A protein surface that mixes aromatic rings, charged side chains and exposed backbone poses a chemical problem: a binder must cover the greasy patches without leaving buried polar groups unpaired. Here such a surface belonged to a YopX protein domain-containing protein from Bacillaceae, and the binder was a helical miniprotein of 72 residues. All structures and effects on binding were computed, and none has been tested by experiment.

Target sequence: MGRMIESKFRVWSKHTKKMFHDGFYISQNGDLFQNDSLDYKSKDLYEVMQYTGLKDSKGNEIYEGDIVKISDHPFQGSIDINGNYEVYHNEYMELSCGGWYLHRMRHWAEVIGNKYENNNLLKGADEE

Starting binder: SDDDDEAEVEELMRQIERALDRYYGGENASEEGRRMKKAILRQLRRRARKVPPKKAIEELKKILAFLSQPPQ

A model of the two together, with the target as the first chain:
């Protein structure tokens, strides 16, 4: 029996405050390992973010936990829809940003950071 | 007439509510989807009271057209 097709991902280390775009491996049972010696890593200390399979308006790959800036949306003015939003899976495993489905919003989206390195880009900092 | 335009705004608001139901999955909507529908409708009702009816009609038609597109 062959291995399942692995998805693309990145890893945030909560301890060292570093983002890793390679060097980690996820086994078929979900265990997280680092480097070629396969050092086991506790999921309590790391966050895994999947590639969504979608690209933003500029062609950048969108990952879970990214922050996207929505700009020039046709609805702006009628509703307040432009802004910075986290990319996440909702409770039905649907990719979302700001309560809107990501696949519909991506044409007005630009990845500007992620929630671990750039949390200040989420609307809390702009409310002042 | 102004009365005809106001009636059209009301009809567009009803159509948008039905379209938002479909957009967020109707009876299968997540809690976030239900909250978003309510927030969007509240904003649109507020907007419609603040602009002339003909401008509200223009804006509401664009929103309805977007919501009526099939999913990508």
């Amino acid at each position: 029996m062959g291995r399942m097709i692995e998805s693309k991902f990145r890893v945030w280390s909560k301890h060292t405050k570093k983002m890793f775009h390679d060097g980690f491996y996820i086994s078929q049972n979900g265990d997280l390992f680092q480097n070629d010696s396969l050092d086991y890593k506790s999921k309590d200390l790391y966050e895994v973010m999947q590639y969504t399979g979608l690209k933003d308006s500029k062609g950048n790959e969108i990952y879970e936990g990214d922050i996207v800036k929505i700009s020039d949306h046709p609805f702006q003015g009628s509703i307040d829809i432009n802004g910075n939003y986290e990319v996440y899976h909702n409770e039905y495993m649907e990719l979302s940003c700001g309560g809107w489905y990501l696949h519909r919003m991506r044409h007005w989206a630009e990845v500007i950071g992620n929630k671990y390195e750039n949390n200040n880009l989420l609307k809390g900092a702009d409310e002042e | 007439s102004d009365d005809d335009d106001e009636a059209e705004v009301e009809e567009l608001m009803r159509q948008i509510e039905r379209a938002l139901d479909r957009y967020y999955g109707g009876e299968n909507a997540s809690e976030e989807g239900r909250r978003m529908k309510k927030a969007i409708l509240r904003q649109l009702r507020r907007r419609a009271r603040k602009v002339p009816p003909k401008k509200a009609i223009e804006e509401l038609k664009k929103i309805l057209a977007f919501l009526s597109q099939p999913p990508q």

Each mutant was made from the running best, initially the starting binder, and compared with it. Swaps always refer to binder residues.

The first mutant carried E32K, in helix 2, where the glutamate lay against the target's Y88 and hydrogen-bonded to it. The predicted effect on the binder's hold was a loosening. The mutant could not be placed reliably on the target, perhaps because lysine cannot accept a hydrogen bond as a carboxylate does.

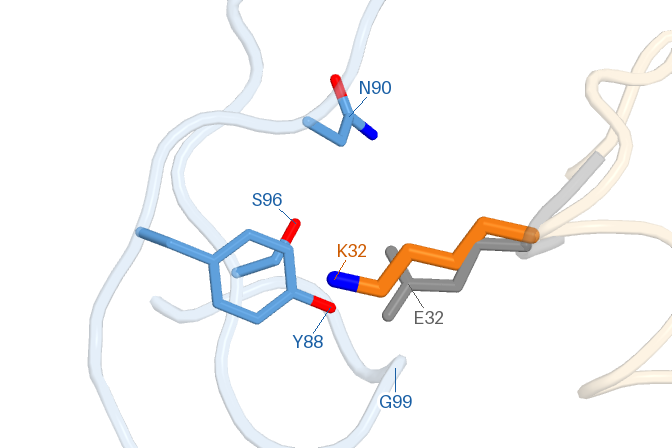
E32K overlaid on the earlier pose near target Y88, N90, S96 and G99, with the old side chain gray, the new one orange and target residues blue. Only one of the repeated predictions is pictured each time, with dashes for its possible hydrogen bonds; some don't hold up in repeat predictions, and the text doesn't count them.

I40F replaced a helix 2 isoleucine that rested on the target's W100. Per the model, the swap lowered affinity. No dependable binding arrangement emerged, and the larger ring may have crowded the tryptophan.

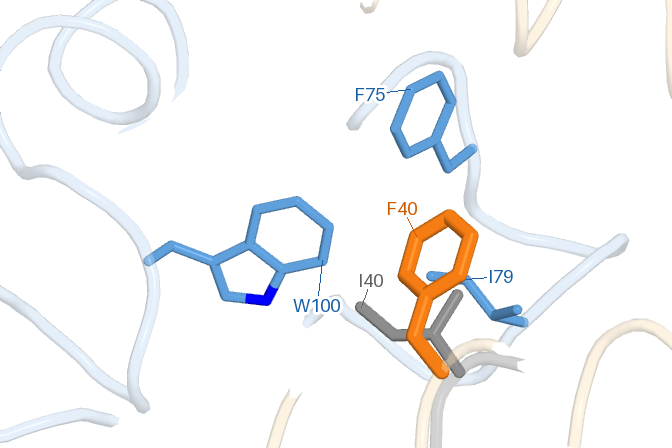
I40F beside target F75, I79 and W100.

Y23H/F66V changed two aromatic residues. Y23, in helix 1, lay against the target's W100, Y101 and R104, while F66, in helix 3, met its F75 and R104. For this variant, the interface was predicted to bind far worse, and its geometry was uncertain. Both swaps shrank a side chain and plausibly cost packing, though their shares could not be separated.

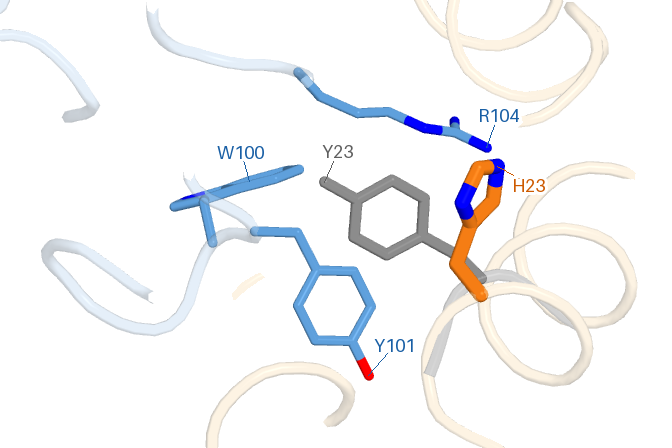
Y23H overlaid on the earlier pose near target W100, Y101 and R104.

M36R altered a helix 2 methionine that sat against the target's G99. The variant's computed affinity decreased sharply, with no trustworthy placement. A bulky, positively charged group may have been hard to accommodate so near the target's backbone.

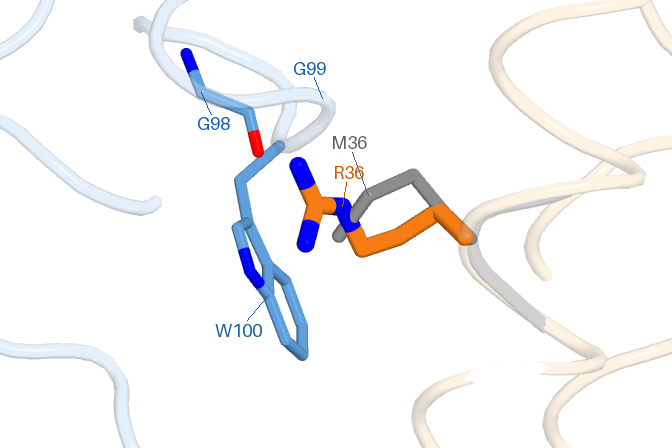
M36R overlaid on the earlier pose near target G98, G99 and W100.

R18T changed a helix 1 arginine that had no steady contact with the target. With this swap, the binder appeared in the model to bind more tightly, and the mutant became the running best. The threonine made no lasting contact either, so the contacts did not explain the gain.

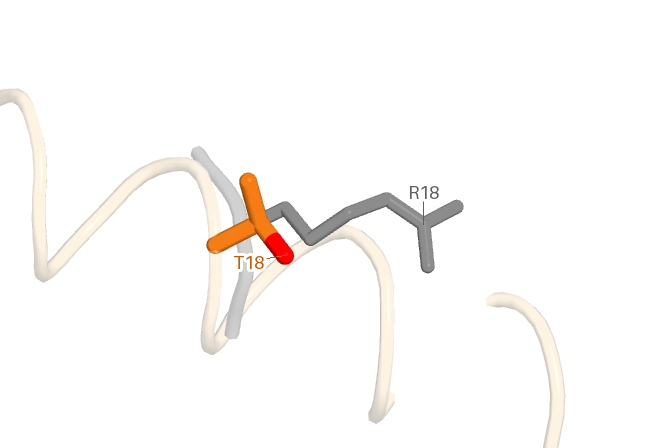
R18T, with no target residue close enough to be drawn.

Q43W replaced a helix 2 glutamine that leaned on the target's I79 and hydrogen-bonded to the backbone of its D80. The direction of predicted binding was steeply downward, and the complex was poorly defined. A large, rigid indole probably could not reproduce the reach and bonding geometry of the slender amide.

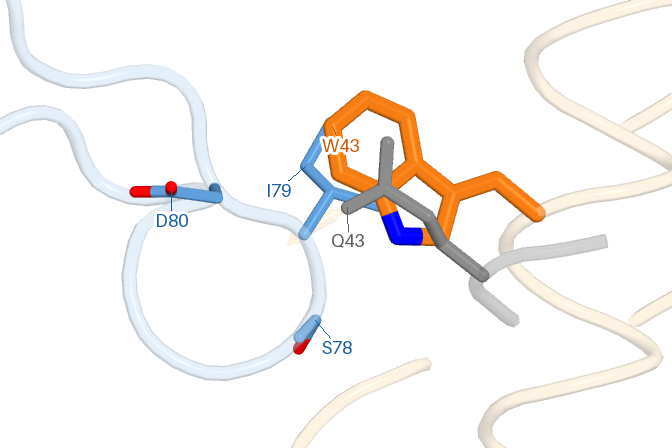
Q43W beside target S78, I79 and D80.

R47Q shortened a helix 2 side chain that, in the running best, rested on the target's S78. The modeled hold became much looser. No reliable arrangement was found, but the loss of arginine's length or charge may have weakened this edge of the interface.

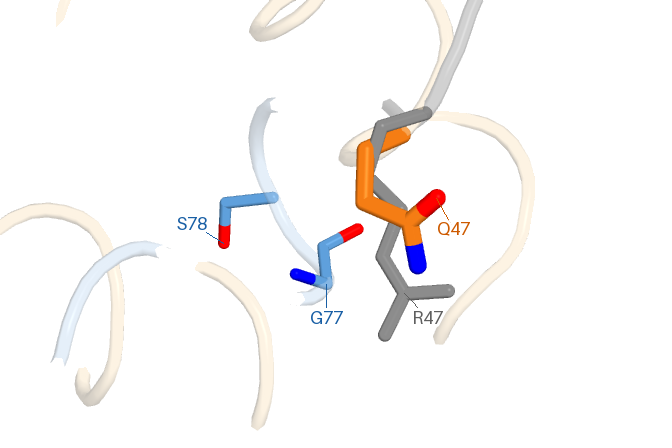
R47Q beside target G77 and S78.

In Y24L/P71M, the helix 1 tyrosine had hydrogen-bonded to the backbone of the target's G99, and the proline, in the binder's tail, had only grazed target H103 and R104. According to the model, the pair greatly lowered affinity and left the binder's position in doubt. Leucine lacks the hydroxyl for that bond, although a more flexible tail could also have contributed.

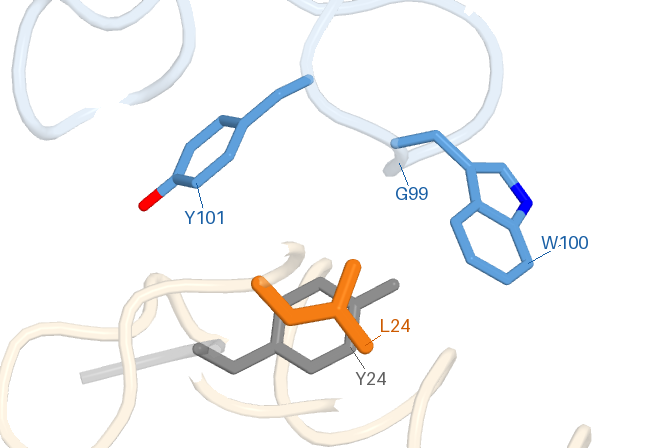
Y24L beside target G99, W100 and Y101.

E32F/P70G replaced the glutamate bonded to the target's Y88, along with a tail proline that brushed its R104. This interface was expected to bind far worse, and it had no well-defined structure. Like lysine, phenylalanine offered no hydrogen-bond acceptor at position 32, but the glycine may have done harm of its own.

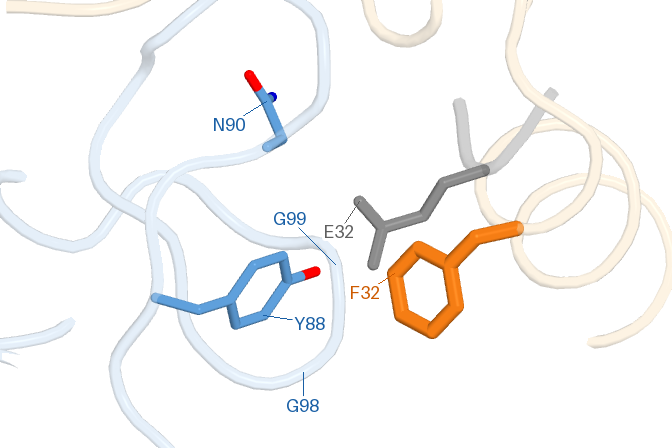
E32F beside target Y88, N90, G98 and G99.

S30P changed the loop leading into helix 2. The serine lay against the target's E91 and Y92, and its backbone hydrogen-bonded to Y92. The variant's predicted affinity increased greatly, making it the running best, with R18T retained.

The binder had shifted, and its proline now rested on target E94 and Y101. Binder Y23 gave up packing against target W100 and hydrogen bonding to Y101, but gained a bond from its backbone to R104. Binder Y24 also settled against target R104, and binder E31 against target Y92. Proline restricts backbone rotation, so it may have stiffened the loop in a shape suited to this new fit, while supplying a small nonpolar surface for the target's tyrosine.

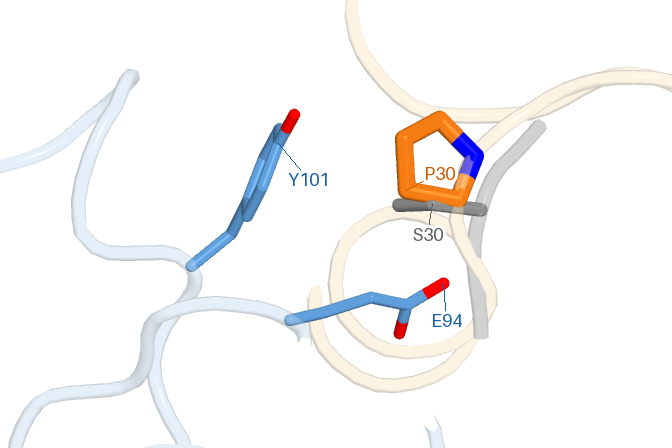
S30P beside target E94 and Y101, with the old binder overlaid on the new pose.

R47Q was then tried in the shifted complex, where the arginine still lay on the target's S78. With glutamine, the binder appeared to bind less tightly in the model. The contact with S78 survived, so the contacts alone did not explain the loss. Arginine's reach or charge presumably helped in both settings, although the penalty was smaller this time.

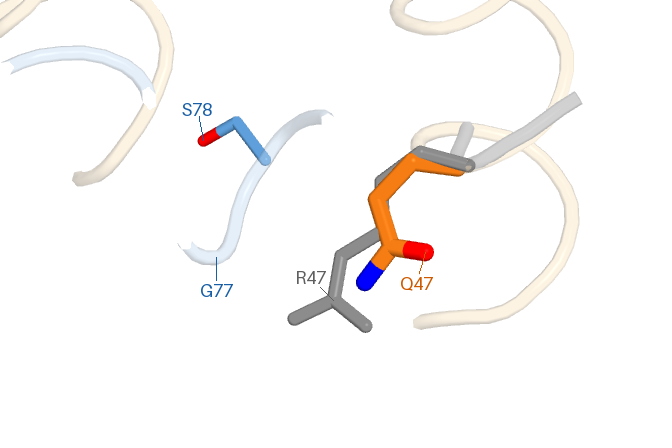
R47Q beside target G77 and S78.

Y24E/E32Q changed the tyrosine lying on the target's R104 and a glutamate that had acquired new partners. Binder E32 now hydrogen-bonded to target N90 and S96, packed against them and Y101, and bonded through its backbone to E94, despite that residue's like charge. Predicted binding went sharply downward, with no dependable placement. Any relief of repulsion at position 32, or attraction between the new E24 and target R104, apparently failed to offset losing the ring, the carboxylate or both.

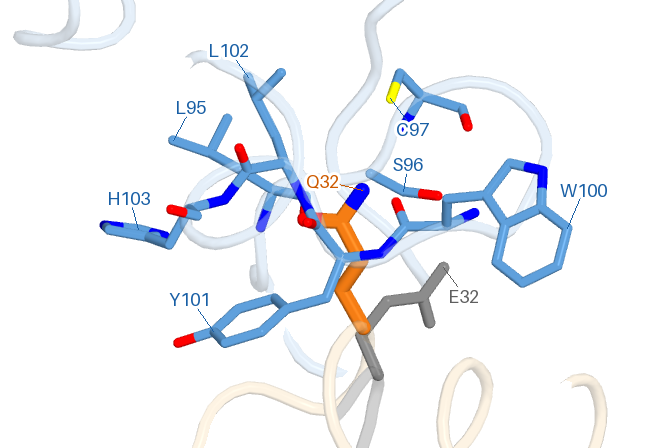
E32Q overlaid on the earlier pose near target L95, S96, C97, W100, Y101, L102 and H103.

P30S/E32A removed the proline that met target E94 and Y101, together with the glutamate bonded to target N90 and S96. The computed hold was much looser. The binder shifted again: its serine hydrogen-bonded to target E91 and, through the backbone, to Y92, while the alanine only skimmed E91. Binder Y23 returned to target W100 and Y101 and binder I40 to W100, but the bond from Y23 to target R104 was lost, as was the packing of binder Y24 there. This partial return to the earlier fit was consistent with proline favoring the newer one, though the alanine's effect was not isolated.

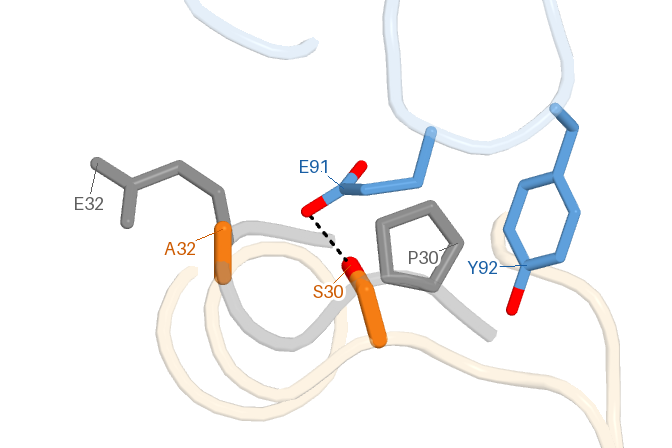
P30S/E32A beside target E91 and Y92, with the old binder overlaid on the new pose.

Q43K revisited the glutamine that touched the target's I79 and bonded to the backbone of its D80. By the model's estimate, affinity fell greatly, and the arrangement was unresolved. Since both lysine and tryptophan can donate hydrogen bonds, the two losses suggested a preference for the particular size and shape of the neutral amide.

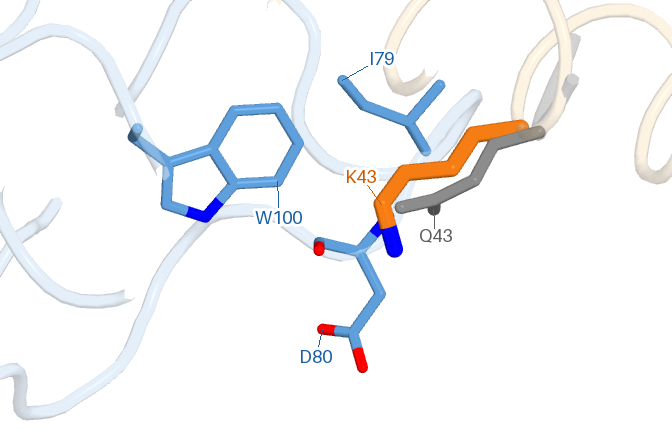
Q43K overlaid on the earlier pose near target I79, D80 and W100.

Y23R replaced the tyrosine that lay against the target's R104 and bonded to it through the backbone. The interface was predicted to bind far worse and could not be modeled with confidence. The swap probably traded a favorable meeting of ring and guanidinium for repulsion between positive charges.

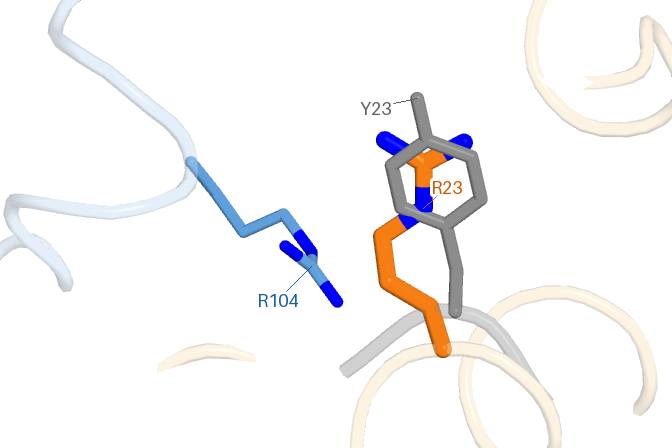
Y23R overlaid on the earlier pose near target R104.

G33S/L67I changed a helix 2 glycine that lightly touched the target's Y101 and a helix 3 leucine that packed against its F75. Modeled affinity decreased steeply, and the binder's position was uncertain. Serine may have crowded a close approach, or isoleucine may have fitted the ring poorly; the pair did not distinguish these possibilities.

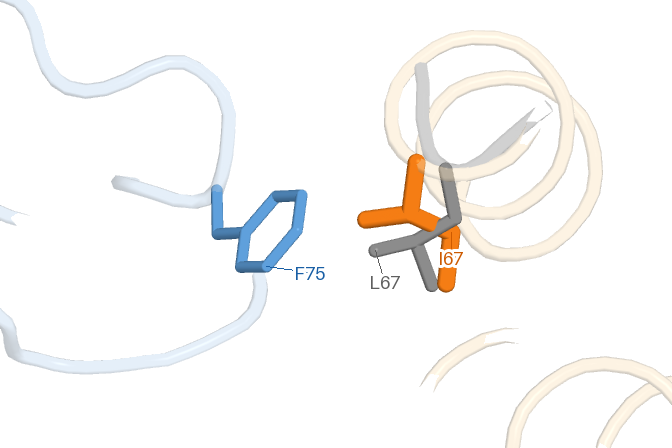
L67I overlaid on the earlier pose near target F75.

L44I rearranged a helix 2 side chain that contacted the target's S78 and I79. With isoleucine, the binder appeared to bind far less tightly, and the model offered no firm placement. These residues are isomers, so shape was the likely cause: isoleucine branches nearer the backbone and is less comfortable in a helix.

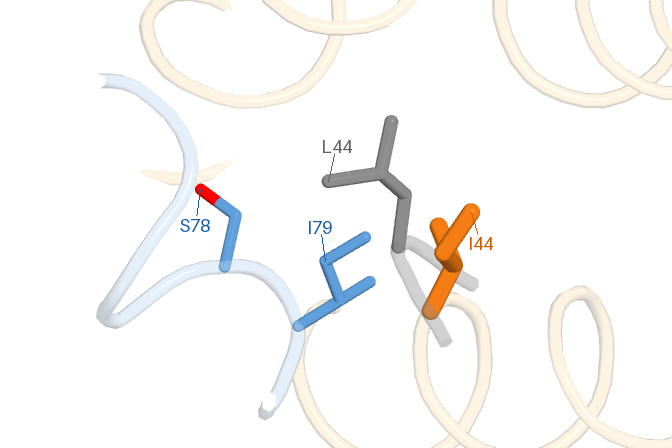
L44I beside target S78 and I79.

R35A removed a helix 2 arginine that formed a salt bridge with the target's E91. Expected binding moved strongly downward, without a reliable structure. Alanine could not pair with the glutamate, suggesting that this bridge helped hold the start of the helix in place.

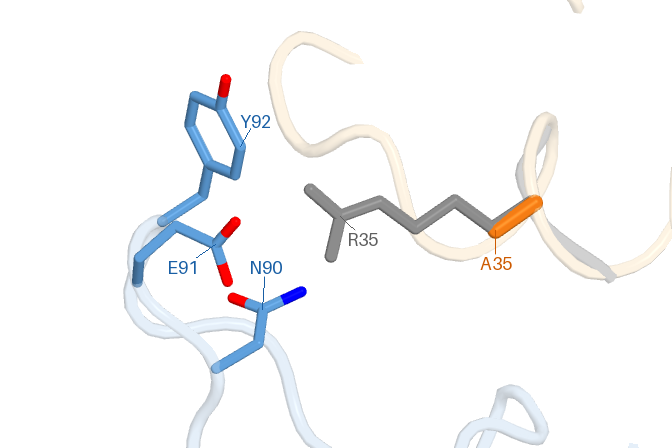
R35A overlaid on the earlier pose near target N90, E91 and Y92.

M36D/A39E introduced two acids into helix 2. The methionine by now lay against the target's W100, Y101, R104 and M105, and the alanine against its W100. The predicted hold became tighter, and this mutant became the running best.

The aspartate kept contact with target W100 and Y101 and added a hydrogen bond to the backbone of Y101, while the glutamate rested on W100. Binder Y24 gained contact with target Y101, binder E32 with G99, and binder I40 with W100. A short side chain able to accept a backbone hydrogen bond may have allowed closer seating, which arginine at position 36 could not have offered in the same way. Neither swap was tried alone, however, so the credit belonged to the pair.

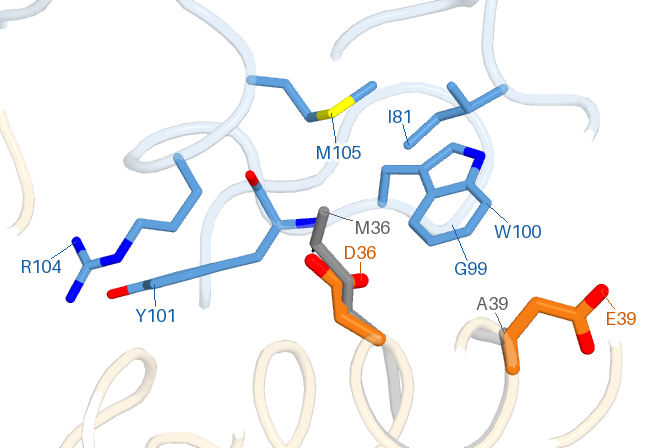
M36D/A39E beside target I81, G99, W100, Y101, R104 and M105.

The best design overall was therefore R18T/S30P/M36D/A39E. It was predicted to bind far better than the starting binder, and its interface was modeled with confidence.

Final binder: SDDDDEAEVEELMRQIETALDRYYGGENAPEEGRRDKKEILRQLRRRARKVPPKKAIEELKKILAFLSQPPQ

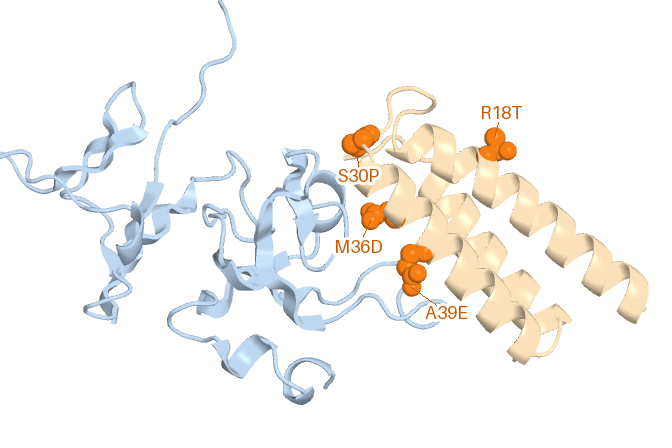
The final complex, with the target pale blue, the binder pale orange and the side chains that differ from the start as orange spheres.

For this target, the predictions favored an interface carried mainly by helix 2, with a proline at binder position 30 leading into it. Along that helix they favored glutamate at 32 for target N90 and S96, arginine at 35 for target E91, and the acidic pair at 36 and 39 against target W100 and Y101. Farther along, they preferred isoleucine at 40 against target F75 and W100, glutamine at 43 for the backbone of target D80, and leucine at 44 and arginine at 47 beside target S78. On the flanks, binder Y23 and Y24 covered target R104, and binder F66 and L67 met target F75, although of these only Y23 was changed alone. Threonine at 18 was favored for reasons the contacts did not reveal.

The predictions argued against positive charge at binder positions 23, 32, 36 and 43, large rings at 40 and 43, branching near the backbone at 44, and loss of the arginines at 35 and 47. They favored closely fitted side chains around the target's rings, with polar groups positioned to meet specific partners, including its backbone.